Mutations in a minibinder against an archaeal Mut7-C RNAse domain-containing protein

Target: MHFVVDCMLGKLARWLRLSGYNVIYAKLTDEEILKISEKEKRIILTRDKVLHTKACKYGVKSVYLHSEELISQLKQLIEELGIEIYDTPEHSLCPICGGEISEISKEEAKNKVPNKILQKIPKLYACKKCGKIYWEGTHWNKIREMVKCIKSRQTKK

Starting binder: GEEREAEIEAAIDAAEDVYIDRVDEVEFGDVDNEEDLEKVDNEFLARMSAILETADPEIIREIRAEMSGYVNMTDDLRARLNALFDRFLGQ

Here is the predicted structure of the unmutated complex.
Amino acid sequence: MHFVVDCMLGKLARWLRLSGYNVIYAKLTDEEILKISEKEKRIILTRDKVLHTKACKYGVKSVYLHSEELISQLKQLIEELGIEIYDTPEHSLCPICGGEISEISKEEAKNKVPNKILQKIPKLYACKKCGKIYWEGTHWNKIREMVKCIKSRQTKK
Amino acid sequence: GEEREAEIEAAIDAAEDVYIDRVDEVEFGDVDNEEDLEKVDNEFLARMSAILETADPEIIREIRAEMSGYVNMTDDLRARLNALFDRFLGQ
């Protein structure tokens, strides 16, 4: 399941990439989005009703997102598309560029991140496409908390 | 001396910690907003400027050399940081 998102949905694009989904996020015209969606069999994600209406008329799959809030958007995609949300680097693509991420050694990361990170962090990951280095830290804790919120199913009585 | 260098290194480490946390908040927050990332970069550069004002040129050159390899820095931030180093080193 692959996506193309409009430029207003950068946060959603990054979160979908963290769960391993291939997402195109770029400044594209409506026409470019429609063509990419058709050619590559990508689902359009948008809050723009005009684009959504054009997608329906064009005959490509589109989800009109009802909320501006990320958690609500992810819940909508789970309900409508059956996506799965992950909170581990092993399932992740690069949130910035969508490239493949793999674990790297501390020797490979030497001089590419502050020495403090090398001393403190047990595992480092690098994007093979853009070269950014990631590690479990503050943001992965926030990601895990958000995933728990989404998956809790809120079975409160 | 070594005490002064350690103080500068600790200040650099603290500025980097703030920068990393702030970038994470923006990148995993709402829509990708270049204005918010620019504000994070400006705050980092201001902290770096204050630290470098107290550092000897040899220490400044060492900091520049260490940071030259960092891969998580955008081209724009790197250019602005290098301009800051040039200013304190007399260009």

In the starting model, the binder's first helix ran from target P114 and K116 to H139 and I143. The loop after it met target K11 and R14, and a later loop lay along target K112 to P114 and I133. All structures and effects were computed by comparing predicted interfaces, and none was measured.

1. Binder E25, in the first helix, only grazed target K142. Introduced into the starting sequence, E25K produced no net change in predicted binding. Lysine was just as peripheral, suggesting that charge mattered little here.

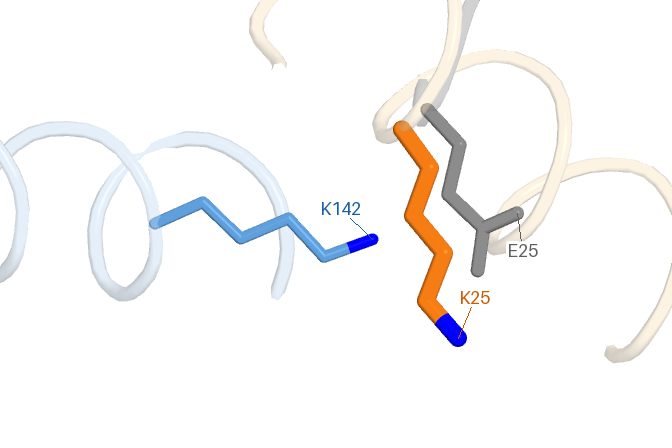
E25K beside target K142, with the old side chain gray, the new one orange and target residues blue. Only one of the repeated predictions is pictured each time, with dashes for its possible hydrogen bonds; only those that persist from model to model count as bonds in the text.

2. Binder F28, late in that helix, rested against target L18, P95, H139 and I143. Once F28L was introduced, the modelled interaction persisted essentially unaltered. Leucine kept H139 and I143 and traded the others for W15, apparently an adequate hydrophobic fit.

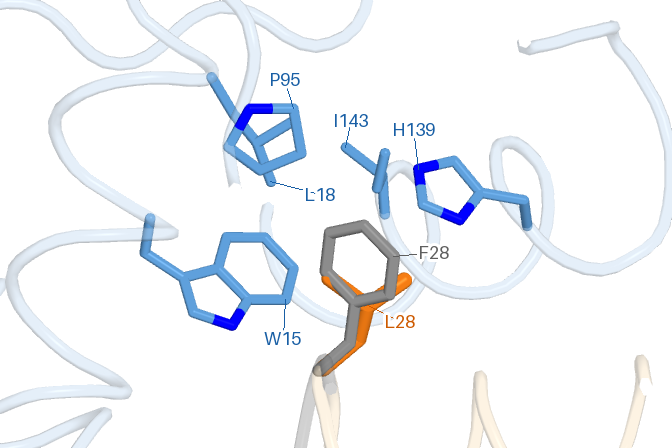
F28L among target W15, L18, P95, H139 and I143.

3. This candidate carried Y70M, replacing a binder loop residue that covered target V113 and P114. It was predicted to bind far more loosely than the parent sequence. The complex could not be placed reliably, so contacts offered no explanation.

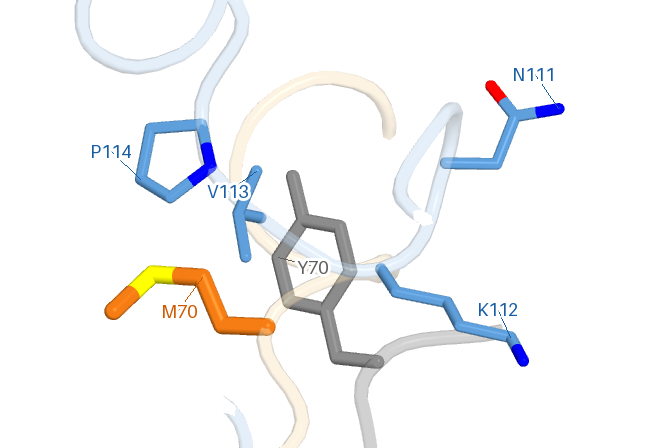
Y70M near target K112, V113 and P114.

4. F28Y added a hydroxyl to the binder ring lying against target L18, P95, H139 and I143. It left predicted binding about level. Tyrosine exchanged P95 for W15 and kept the rest, probably preserving similar hydrophobic packing.

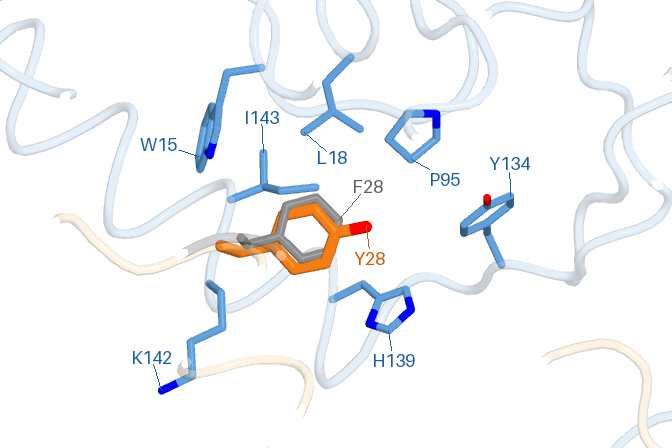
F28Y among target W15, L18, H139 and I143.

5. Binder V26, in the first helix, had no consistent target contact. Once V26W was introduced, the modelled interaction strengthened greatly. Tryptophan reached target I96 and K132, probably burying surface that valine could not. Farther away, binder D13 gained a salt bridge to target K116, and binder E16 engaged target N115 and K116. This became the parent sequence.

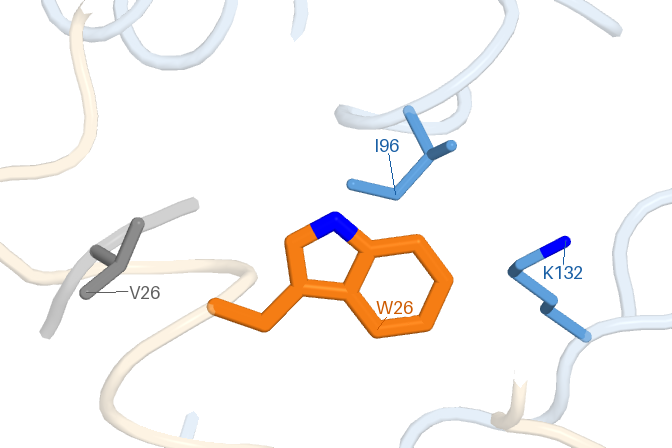
V26W with target I96 and K132, the old binder overlaid on the new pose.

6. In the new parent sequence, binder loop residue D32 touched target M8 and hydrogen-bonded with target G10, K11 and Y25. D32T gave a looser predicted binder. Threonine merely leaned on K11. Aspartate's carboxylate probably suited the backbone NH groups of G10 and K11 better.

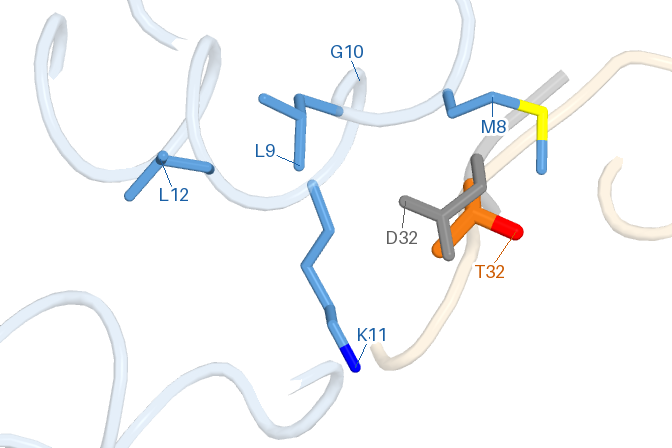
D32T beside target M8, G10 and K11.

7. Binder E27, in the first helix, lay against target I96 and Y134 and hydrogen-bonded to H139 and, through its backbone, R14. E27F produced a gain in predicted binding. Phenylalanine kept the R14 bond and packed against I96, Y134 and H139, a largely nonpolar surface that likely preferred a ring to a charge. The parent sequence now carried V26W and E27F.

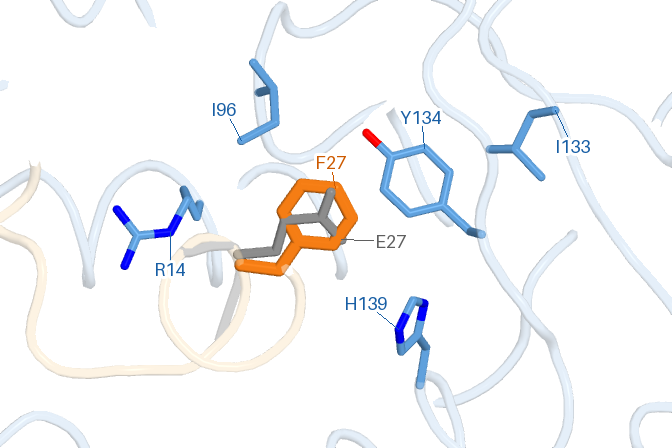
E27F with target R14, I96, Y134 and H139.

8. Binder F28 now contacted target W15, L18, H139, K142 and I143. With F28M, the modelled interaction weakened sharply. Methionine held only H139 and I143, and the backbones of binder W26 and G29 lost target R14. A flexible chain may have filled the patch less well than a ring or branched leucine, although those were tested in the starting sequence.

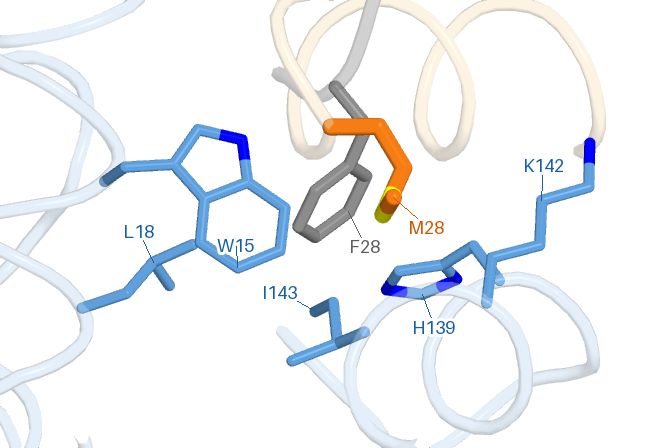
F28M among target W15, L18, H139, K142 and I143.

9. D32Y replaced the binder aspartate engaging target M8, G10, K11 and Y25. The candidate was a looser predicted binder than the parent sequence. Like threonine, tyrosine only rested on K11, again suggesting that the hydrogen-bond network depended on aspartate.

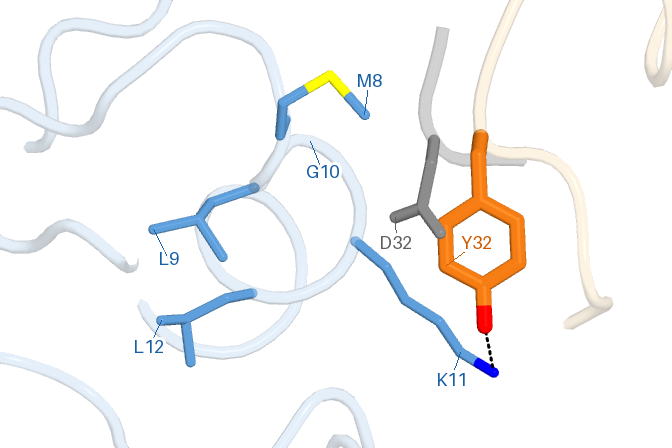
D32Y beside target M8, G10 and K11.

10. Binder G29, just past the first helix, hydrogen-bonded through its backbone to target R14. G29Q produced a large loss in predicted binding. That bond survived, but binder F27 left target I96, F28 left target L18, and D30 lost its salt bridge to target K11. A side chain here may have distorted the turn.

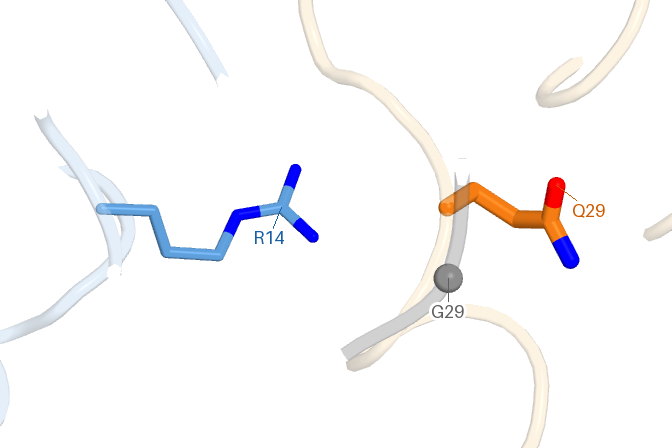
G29Q beside target R14.

11. Binder E16, in the first helix, lay against target P114 and K116 and hydrogen-bonded to the N115 backbone. Once E16L was introduced, the modelled interaction weakened greatly. Leucine kept only P114, probably because it could neither form that bond nor complement the positive K116.

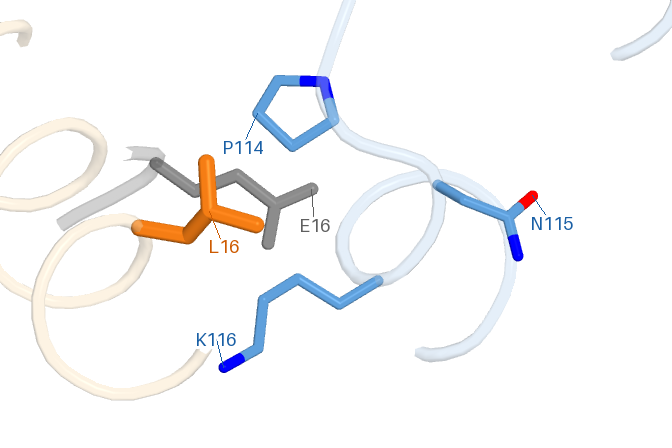
E16L with target P114, N115 and K116.

12. Y70L changed the binder ring covering target V113 and P114. The result was a looser predicted binder. Leucine touched both residues, but binder E16 lost its bond to target N115. Together with the methionine result, this suggested a preference for a flat ring against the proline.

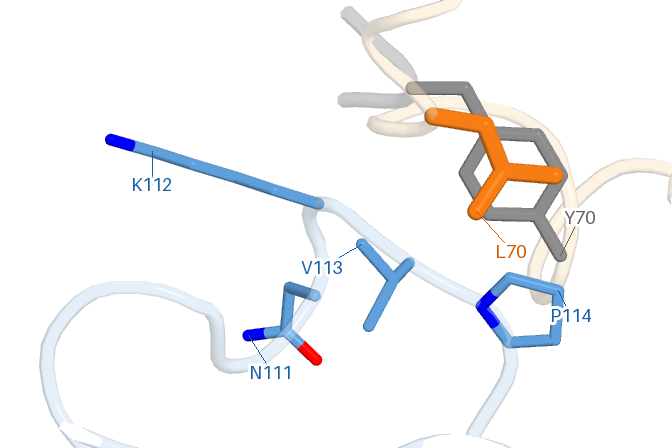
Y70L near target V113 and P114.

13. Binder D24, in the first helix, hydrogen-bonded to target H139 and touched K142. D24Q produced a loss in predicted binding. Glutamine only packed against H139, while binder V23 lost target W135 and binder E16 lost target P114 and N115. The longer side chain may have nudged the helix.

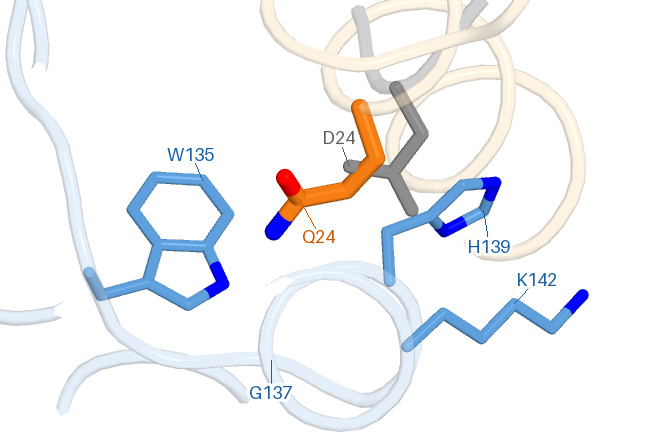
D24Q near target W135, H139 and K142.

14. D24A trimmed the same binder residue, the partner of target H139 and K142. The modelled interaction stayed about as strong. Alanine only brushed K142, and binder E34 gained a salt bridge to target K27. The H139 bond thus seemed dispensable, unless the new bridge compensated.

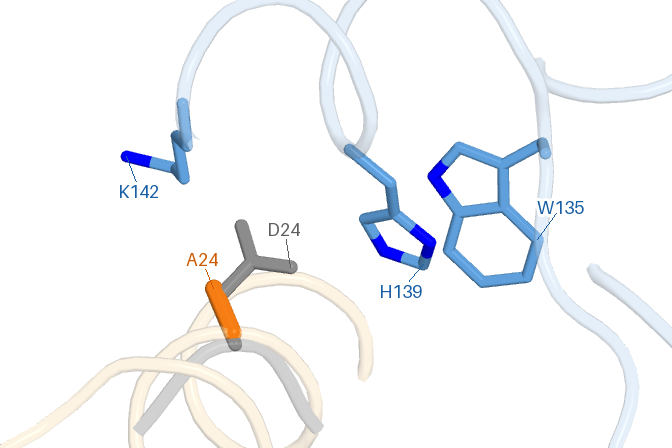
D24A near target W135, H139 and K142.

15. Y70W enlarged the binder ring over target V113 and P114. The candidate was predicted to bind about as tightly as the parent sequence. Tryptophan kept both contacts and added target K112, consistent with an aromatic preference but no reward for extra size.

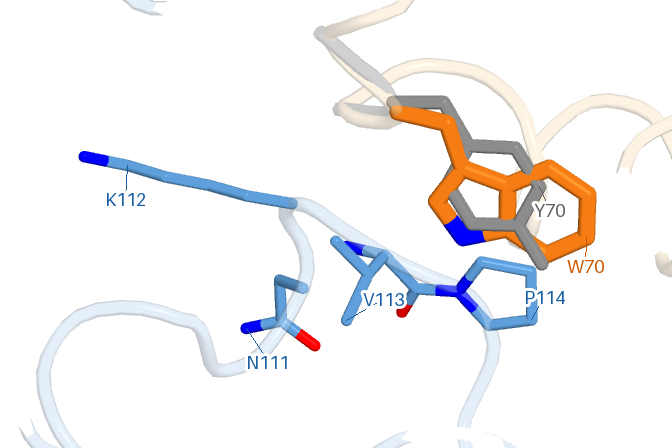
Y70W near target K112, V113 and P114.

16. G29N added a side chain where the binder backbone bonded to target R14. It produced a loss in predicted binding. Asparagine only skimmed target K11 and R14 and, as with glutamine, binder F27 and F28 slipped off target I96 and L18. The turn probably needed glycine's smallness or flexibility.

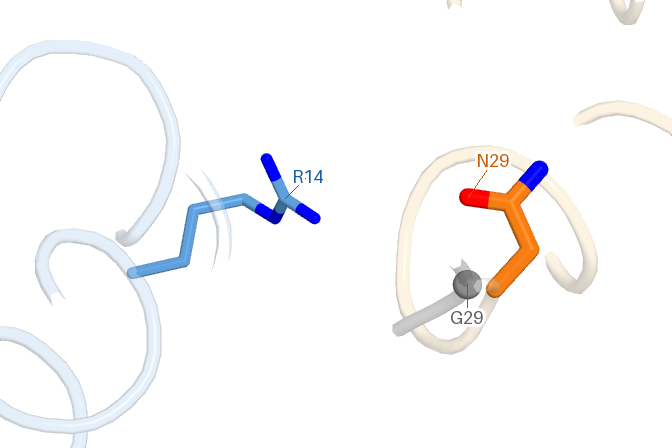
G29N beside target R14.

17. Binder W26 lay against target I96 and K132, its backbone bonded to R14. Once W26D was introduced, the modelled interaction weakened. Aspartate kept only the backbone bond, supporting the inference that tryptophan contributed through its broad nonpolar surface.

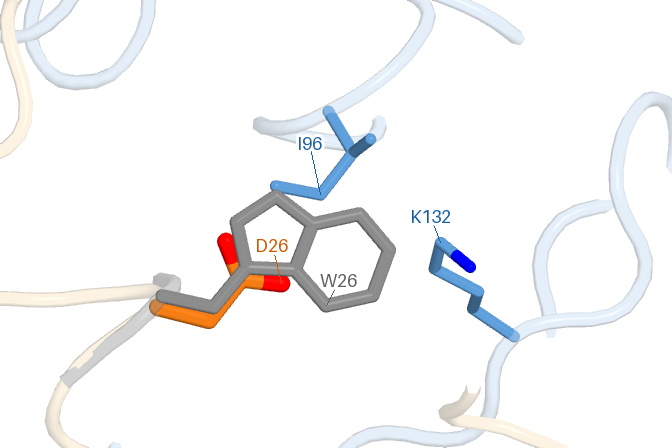
W26D with target I96 and K132.

18. E16Y replaced the binder glutamate contacting target P114, N115 and K116. The candidate was a far looser predicted binder than the parent sequence. The pose shifted, tyrosine kept only P114, and binder D13 lost its salt bridge to target K116. As with leucine, nonpolar contact apparently could not replace the carboxylate.

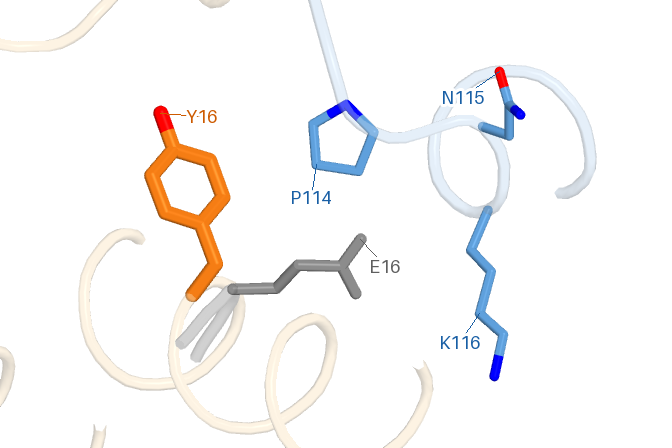
E16Y with target P114, N115 and K116.

The best design overall was candidate 7, carrying V26W and E27F. It had a confidently modelled interface and was predicted to bind far better than the start.

Final binder: GEEREAEIEAAIDAAEDVYIDRVDEWFFGDVDNEEDLEKVDNEFLARMSAILETADPEIIREIRAEMSGYVNMTDDLRARLNALFDRFLGQ

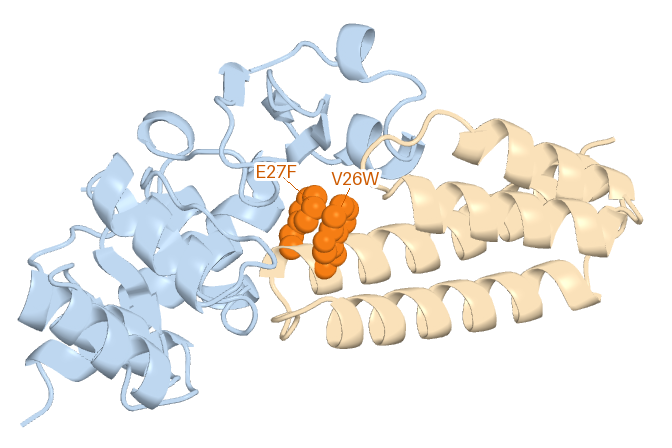
The final complex, with the target pale blue, the binder pale orange and the side chains changed by V26W and E27F as orange spheres.

The predictions favored an aromatic cluster at the end of the binder's first helix: W26 on target I96 and K132, F27 on target I96, Y134 and H139, and F28 on target W15, L18 and I143. Leucine and tyrosine were tolerated at binder position 28 in the starting sequence. In the next loop, they favored glycine at 29 by target R14 and aspartate at 32 against the backbone of target G10 and K11. Around target P114 to K116, they favored glutamate at binder position 16 and tyrosine or tryptophan at 70. The binder's D13 and D17 salt bridges to target K116, and the V71 and N72 bonds to the target backbone, were present but untested.

Binder position 25 accepted a charge reversal, and 24 accepted alanine but not glutamine. The predictions argued against aspartate at binder position 26, methionine at 28, added side chains at 29, and methionine or leucine at 70. Above all, they disfavored giving up the carboxylates at 16 and 32, which hydrogen-bonded to the target's backbone.